# Shaping a nanobody against flavin reductase

Our target is flavin reductase from Actinomycetes: MSRHGVPPVAVGPKMPSEHLPLRPLWLCRRCGQPWPCGAAKLALLAEYREVPVSLFLYLASCLHDAIDDLHRLNPSVTGSAAELFDRFLGWPARVACPPRA

Our starting nanobody, numbered sequentially: QVQLQESGGGLVQAGGSLRLSCTTSGFTFSLDIVSWFRQAPGEEREFVGAIVWETDVTDYADSVKGRFTISRDNAKNTFYLQMNSLKTEDTAVYYCAKTTLAEIFGPRSAFKYWGQGTQVTVSS

Modelled complex:
């Protein structure tokens, strides 16, 4: 379904839509922790449970934007690409997606 | 070494304004982000807004956007939270906090340096 390639706008779980990224700092709008925070991860897993490829595509787009934002904020003091990759893309694989298993 | 002290809290009527100050010590160019948080009784601490020291880029929680403004005065090592159009739901202890860009990369979940907080009470 083509609409699954973008974040859904549905009124899904009451999980906090407020746990969204706040650019350019990539802090959580609700709790201020580095996004995705624990609550954001739970919300994303619930929202994308039937479309796990769409979750990875969304997070990859977020990673790209985060790298770009950090380079604009401080070109000479950026974190390692591996740490950003792990932060954005490393965690969904570690929690295993049951529909694929 | 890094120390934060909030001031300027108090009692204010709804619709009013208040300016909070966060005076910092310890050298700040290794601490890239100053943020304001608040915590009402019985609730979790919530994000209010942040400013990037080098660029003055600011971001705000949706609940305060358009009403609150963060600014800084480098000569005084002070950051401000200007709160306008205050509502009773803005009643909380307000904290300033500092962190670095490194916090965005890791599993660290909290700002490293915090003030002791200042009470803001908005009466109807």
């Amino acid at each position: 379904m083509s609409r699954h390639g973008v974040p859904p706008v549905a009124v899904g779980p009451k999980m906090p839509s407020e746990h969204l990224p706040l650019r350019p700092l990539w802090l959580c709008r609700r709790c201020g922790q580095p996004w995705p925070c624990g609550a954001a991860k739970l919300a994303l897993l619930a929202e994308y449970r039937e479309v796990p490829v769409s979750l990875f595509l969304y997070l990859a787009s977020c990673l790209h934007d985060a790298i770009d934002d950090l380079h604009r904020l401080n070109p000479s003091v950026t974190g390692s690409a591996a740490e950003l990759f792990d932060r954005f893309l490393g965690w969904p694989a570690r929690v295993a997606c049951p529909p694929r298993a | 070494q890094v120390q934060l002290q909030e001031s300027g809290g108090g009692l204010v009527q709804a619709g009013g304004s208040l300016r909070l100050s966060c005076t910092t010590s310890g050298f700040t160019f290794s601490l890239d982000i100053v943020s304001w948080f608040r915590q009402a009784p019985g609730e979790e601490r919530e994000f209010v807004g942040a400013i990037v020291w080098e660029t003055d880029v600011t971001d705000y929680a949706d609940s305060v956007k358009g009403r609150f403004t963060i600014s800084r005065d480098n000569a005084k090592n002070t950051f401000y939270l200007q709160m306008n159009s205050l509502k009773t739901e803005d009643t909380a202890v307000y904290y300033c906090a500092k962190t670095t860009l490194a916090e965005i990369f890791g599993p660290r979940s909290a700002f490293k340096y915090w003030g002791q907080g200042t009470q803001v009470t908005v009466s109807s």

Every structure and binding effect here is computed, not measured.

## CDR1 and CDR2

The binder bearing valine in place of Ile33 and histidine in place of Arg108 is predicted to stick better than the starting design. Val33, in CDR1, only grazes target Leu25, where isoleucine rested, and position 108 has no stable contact either way. The contacts don't explain the gain, but this mutant becomes our baseline.

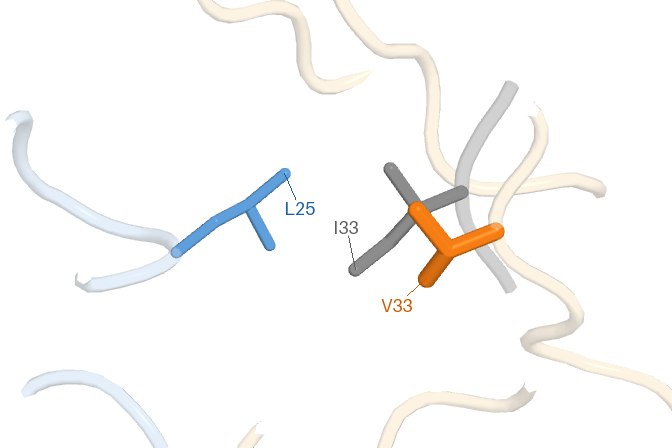
Valine in place of Ile33 beside target Leu25, with the old side chain gray, the new orange and the target blue. Only one of the repeated predictions is pictured each time, with dashes for its possible hydrogen bonds; some don't hold up in repeat predictions, and the text doesn't count them.

Carrying valine in place of Leu31, leucine in place of Asp59 and arginine in place of Ser109, the binder is predicted to be stronger. In CDR2, position 59 gives up a hydrogen bond to target Leu25's backbone and now lies against Leu22, Pro24 and Leu25. That nonpolar patch plausibly prefers leucine to a charge, though no change is isolated. We keep all three.

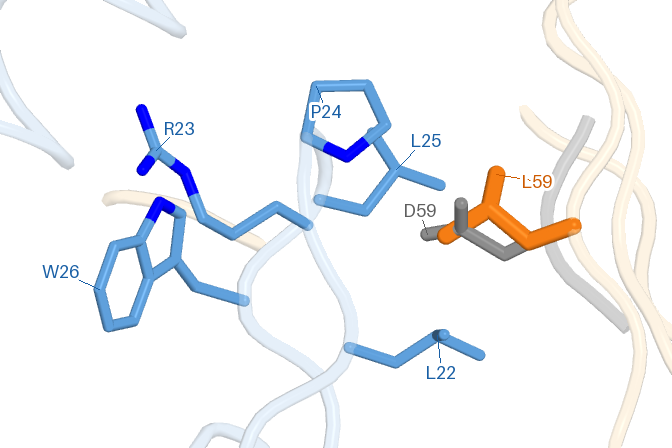
Leucine in place of Asp59, beside target Leu22, Pro24 and Leu25.

## CDR3 and CDR2 along the target loop

Once tryptophan in place of Ile104, phenylalanine in place of Ala110 and asparagine in place of Phe111 are in CDR3, predicted affinity is far lower. Position 104 trades its backbone hydrogen bond to target Arg87 for a bond to Leu25. Positions 110 and 111 let go of target Pro34 and Leu27, probably costing hydrophobic burial.

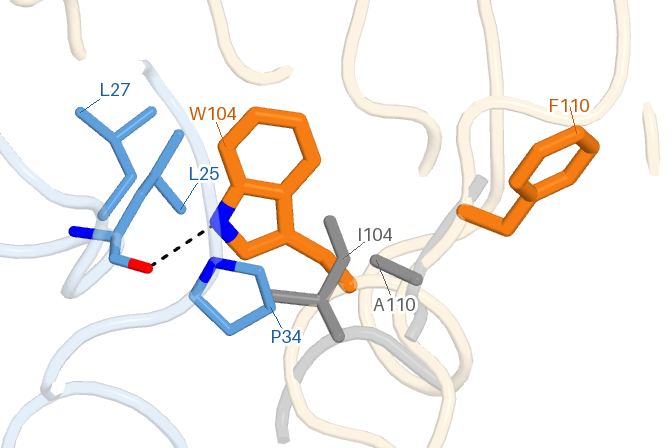
Tryptophan in place of Ile104 and phenylalanine in place of Ala110, with target Leu25, Leu27 and Pro34.

If we put tyrosine in place of Leu59, alanine in place of His108 and tyrosine in place of Arg109, the binder is expected to bind far worse. Tyr59 loses target Leu22, and nearby binder Val57 loses target Pro24. Perhaps the ring fits this patch poorly.

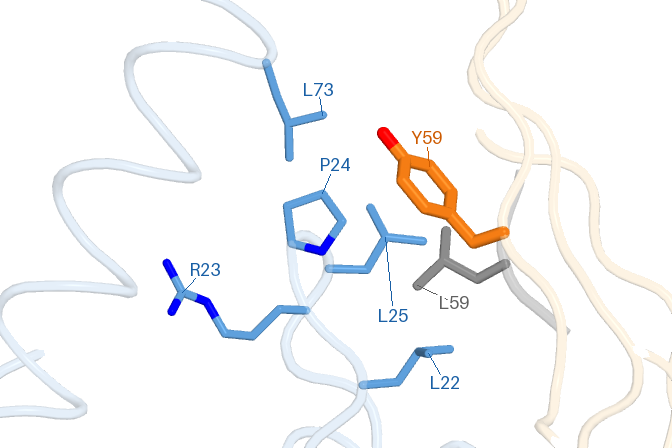
Tyrosine in place of Leu59, beside target Leu22, Pro24 and Leu25.

Once we introduce tryptophan in place of Ile104, leucine in place of Phe105 and aspartate in place of His108, modelled binding is about the same. Leu105 keeps target Leu70 but leaves Leu25 and Trp26. A new salt bridge from binder Arg109 to target Glu83 may compensate. Our baseline stays.

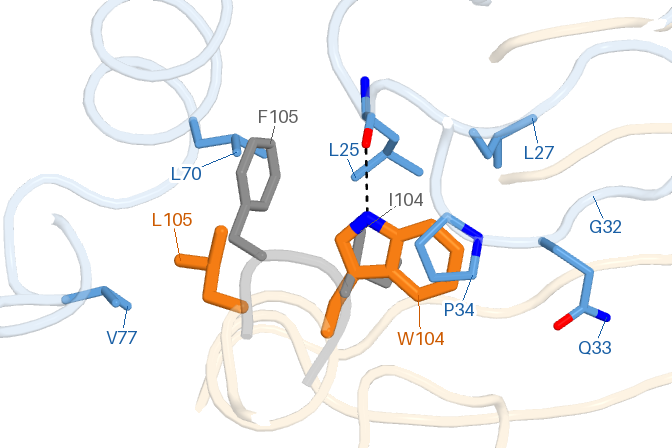
Leucine in place of Phe105 and tryptophan in place of Ile104, with target Leu25, Leu27 and Leu70.

The binder bearing tryptophan in place of Val52, methionine in place of Leu59 and phenylalanine in place of Ile104 is predicted to stick far worse. Trp52 reaches target Leu73 and Asn74, while binder Leu101 and Val31 lose those partners, so its bulk may displace them. The bond from position 104 to target Arg87 also goes.

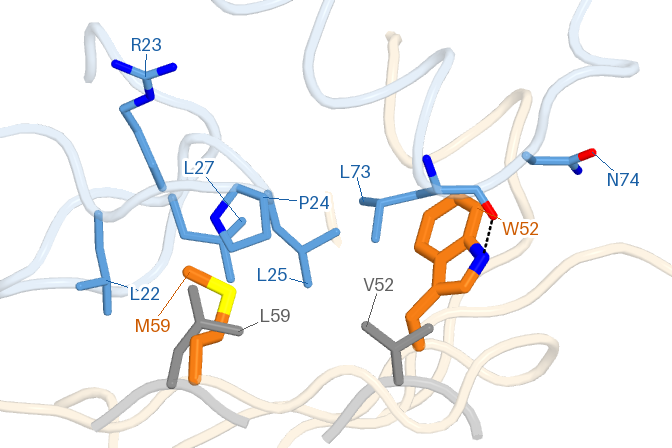
Methionine in place of Leu59 and tryptophan in place of Val52, with target Leu25, Leu73 and Asn74.

Carrying aspartate in place of Leu59 and leucine in place of Ile104, the binder is expected to be much weaker. Asp59 holds only target Leu22, and Leu104 keeps Leu27 and Arg87. Both positions come away from target Leu25, which may explain the drop.

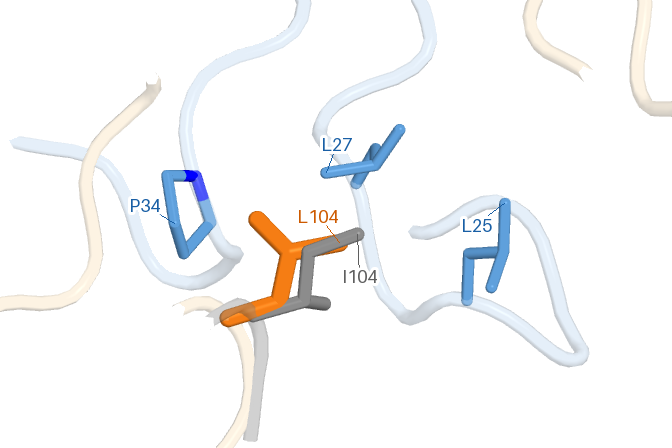
Leucine in place of Ile104, with target Leu25, Leu27 and Pro34.

Once aspartate in place of Leu59 and methionine in place of Ala110 are in the sequence, computed affinity is far lower. Met110 still meets target Pro34. Asp59 regains its hydrogen bond to target Leu25 but loses Pro24, apparently a poor trade.

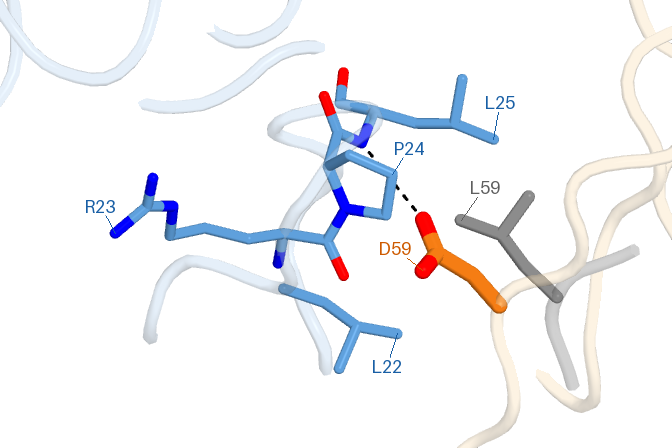
Aspartate in place of Leu59, beside target Leu22, Pro24 and Leu25.

## Position 106 and the target helix

If we put isoleucine in place of Leu59, tyrosine in place of Phe105 and arginine in place of Gly106, the binder is predicted to bind about equally well. Ile59 loses target Pro24, and Tyr105 keeps Leu70 and Leu84 while shedding other nonpolar partners. Arg106 forms a salt bridge with target Glu83, possibly offsetting this. We keep none of these changes.

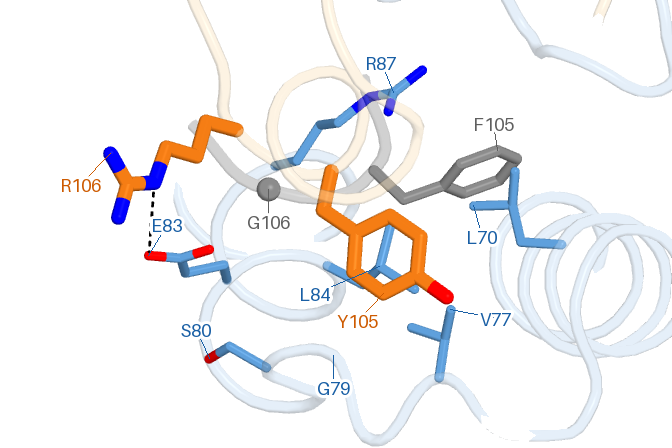
Tyrosine in place of Phe105 and arginine in place of Gly106, with target Leu70, Glu83 and Leu84.

Once we introduce leucine in place of Val33, aspartate in place of Leu59 and leucine in place of Gly106, modelled binding becomes much weaker. Leu33 still rests on target Leu25. Asp59 again loses target Pro24, while Leu106 presses on Glu83 with nothing to offer its charge.

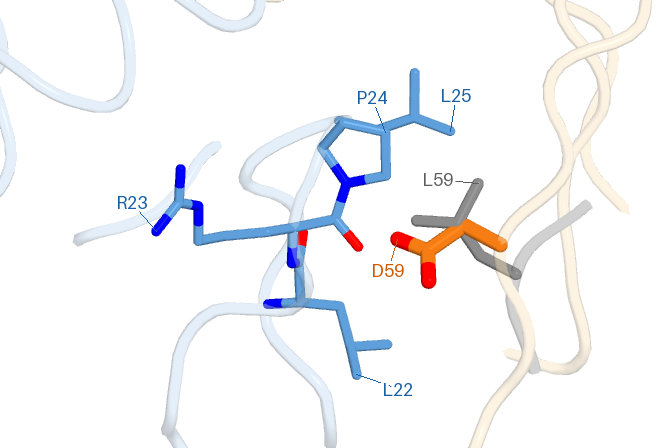
Aspartate in place of Leu59, facing target Leu22 through Leu25.

The binder bearing aspartate in place of Leu59, glutamate in place of Gly106 and alanine in place of His108 is predicted to stick far worse. Glu106 brings a negative charge close to target Glu83. Repulsion is plausible, but we can't separate it from Asp59's loss of target Pro24.

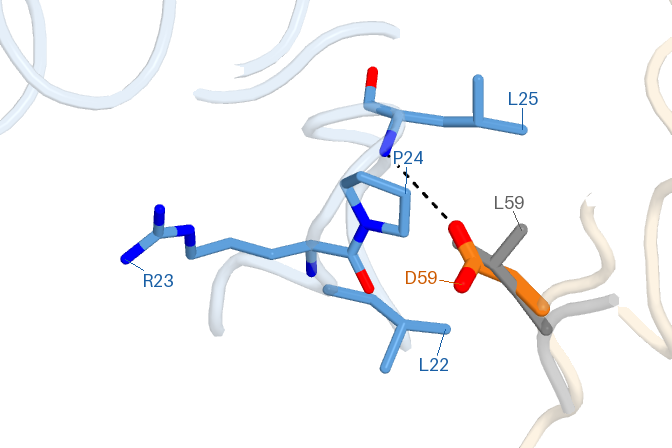
Aspartate in place of Leu59, with target Leu22, Arg23, Pro24 and Leu25.

## The nonpolar side chains of CDR3

Carrying valine in place of Ala110 and leucine in place of Phe111, the binder is expected to be much weaker. Both positions stay nonpolar, yet they leave target Pro34 and Leu27 and merely brush Gln33. Shape seems to matter here along with hydrophobicity.

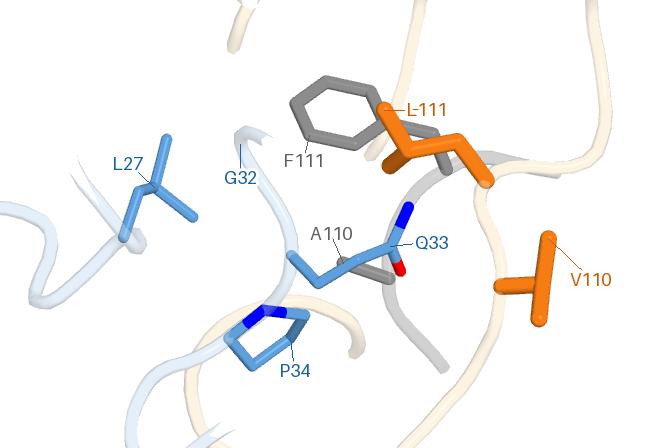
Leucine in place of Phe111 and valine in place of Ala110, with target Leu27, Gln33 and Pro34.

Once lysine in place of Leu101, tyrosine in place of Phe105 and serine in place of Gly106 are in the sequence, predicted affinity is far lower. The mutant can't be placed reliably, so we have no new contacts to read. Tyr105 is tolerated in an earlier combination, which casts suspicion on putting a charge where Leu101 meets target Leu73.

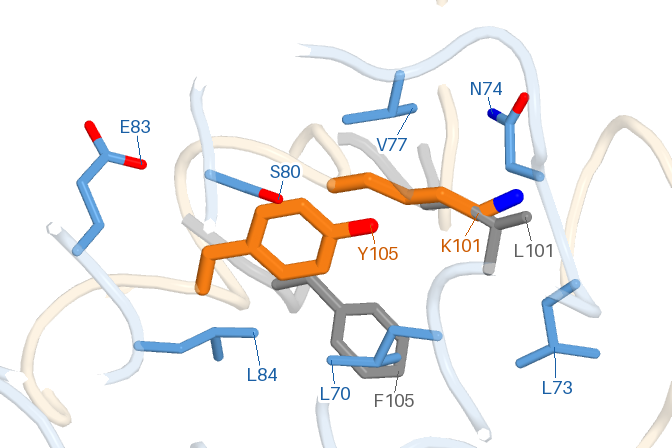
Tyrosine in place of Phe105 and lysine in place of Leu101, with target Leu70, Leu73 and Leu84.

If we put tryptophan in place of Val52 and isoleucine in place of Phe105, the binder is expected to bind far worse. Trp52 again takes over target Leu73 and Asn74 from its neighbours. Both changed positions lose target Leu25, and the smaller Ile105 also misses Trp26 and Leu70.

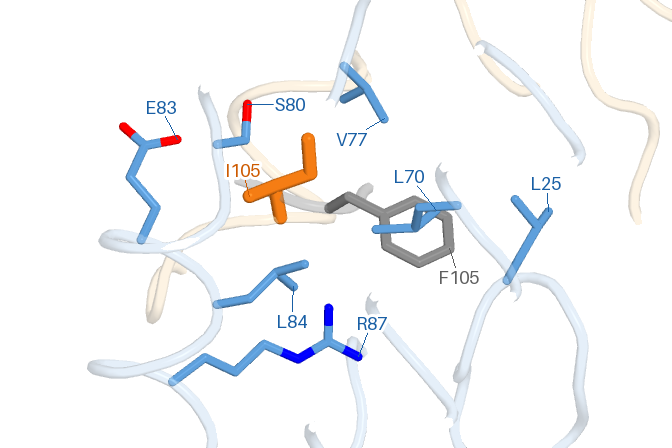
Isoleucine in place of Phe105, with target Leu70, Val77, Ser80 and Leu84.

## Around binder position 104

Once we introduce isoleucine in place of Val34, leucine in place of Ile104 and glycine in place of His108, modelled binding becomes tighter. Leu104 keeps target Leu25, Leu27 and the Arg87 bond, and adds Pro34. That reach may help, and its earlier poor showing may reflect the accompanying Asp59. Ile34 and Gly108 make no lasting contact but could influence loop shape. This is our new baseline.

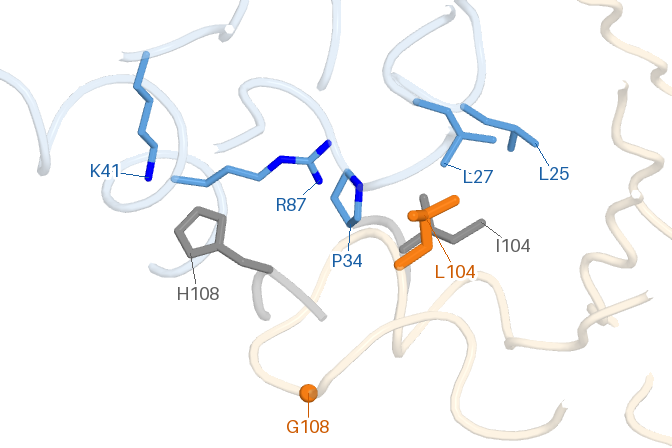
Leucine in place of Ile104 and glycine in place of His108, with target Leu27, Pro34 and Arg87.

The binder bearing asparagine in place of Thr55, methionine in place of Leu59 and glycine in place of Leu104 is predicted to stick far worse. Asn55 gains a hydrogen bond to target Leu73's backbone, and Met59 keeps leucine's partners. The likeliest cost is Gly104, with no side chain to cover target Leu25 and Leu27.

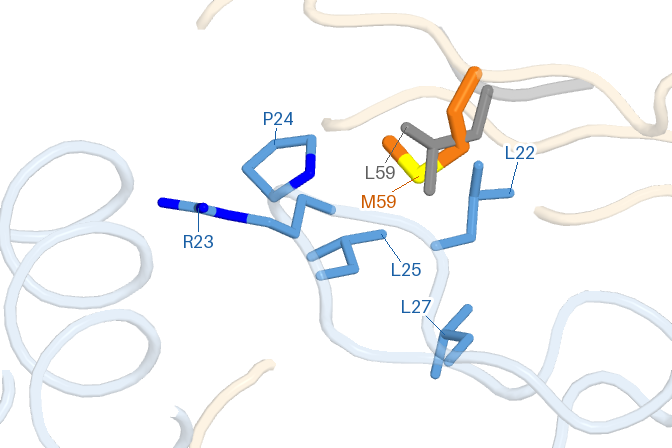
Methionine in place of Leu59, beside target Leu22, Pro24 and Leu25.

Carrying asparagine in place of Leu101, glutamate in place of Leu104 and tyrosine in place of Phe105, the binder is expected to be much weaker. No trustworthy bound arrangement emerges. Each change adds polarity where the baseline touches target leucines, a plausible mismatch.

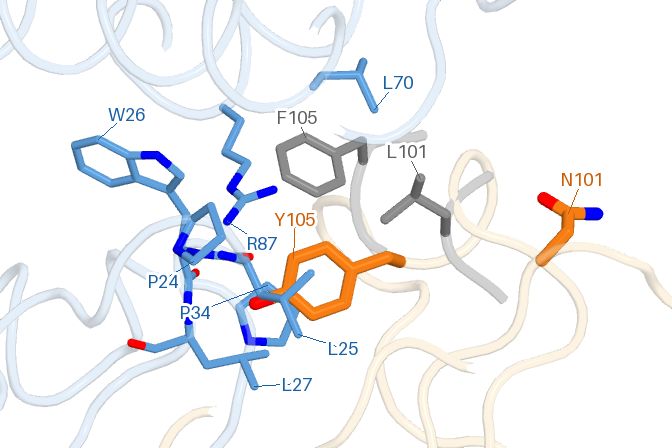
Tyrosine in place of Phe105 and asparagine in place of Leu101, laid onto the baseline's pose near target Leu25, Trp26 and Leu70.

Once isoleucine in place of Val33, aspartate in place of Leu59 and isoleucine in place of Leu104 are in the sequence, computed affinity is far lower. Ile33 still meets target Leu25, but Asp59 retains only Leu22, and Ile104 loses Leu25 and Pro34. Thinner coverage of the target loop probably explains it.

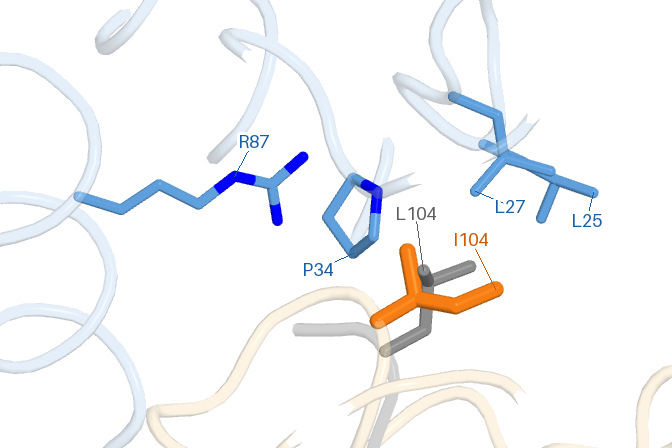
Isoleucine in place of Leu104, with target Leu25, Leu27, Pro34 and Arg87.

## The whole interface

Our best design carries Val31, Val33, Ile34, Leu59, Leu104, Gly108 and Arg109, and is predicted to bind far better than the start: QVQLQESGGGLVQAGGSLRLSCTTSGFTFSVDVISWFRQAPGEEREFVGAIVWETDVTLYADSVKGRFTISRDNAKNTFYLQMNSLKTEDTAVYYCAKTTLAELFGPGRAFKYWGQGTQVTVSS

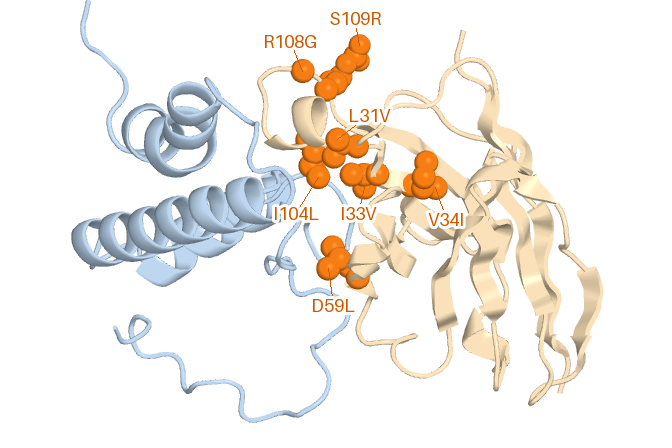
The final complex, with the target pale blue, the binder pale orange and side chains that differ from the start as orange spheres.

So what does this target want? The predictions favor nonpolar coverage of its loop from Leu22 to Pro34. On the binder, that means leucines at 59 and 104, compact valines at 33 and 52, and Ala110 beside Phe111. Leu101 covers target Leu73, while Phe105 spans loop and helices. Throughout, changes come in groups, so these individual preferences are inferences.

The favored design also keeps its framework Phe47 against the target loop, salt bridges from Glu46 and Asp62 to target Arg30 and Arg29, and the backbone bond from 104 to target Arg87. At binder position 106, the predictions favor keeping glycine, though arginine appears tolerable. They favor avoiding aspartate or tyrosine at 59, tryptophan at 52, polar side chains at 101, and glycine or glutamate at 104.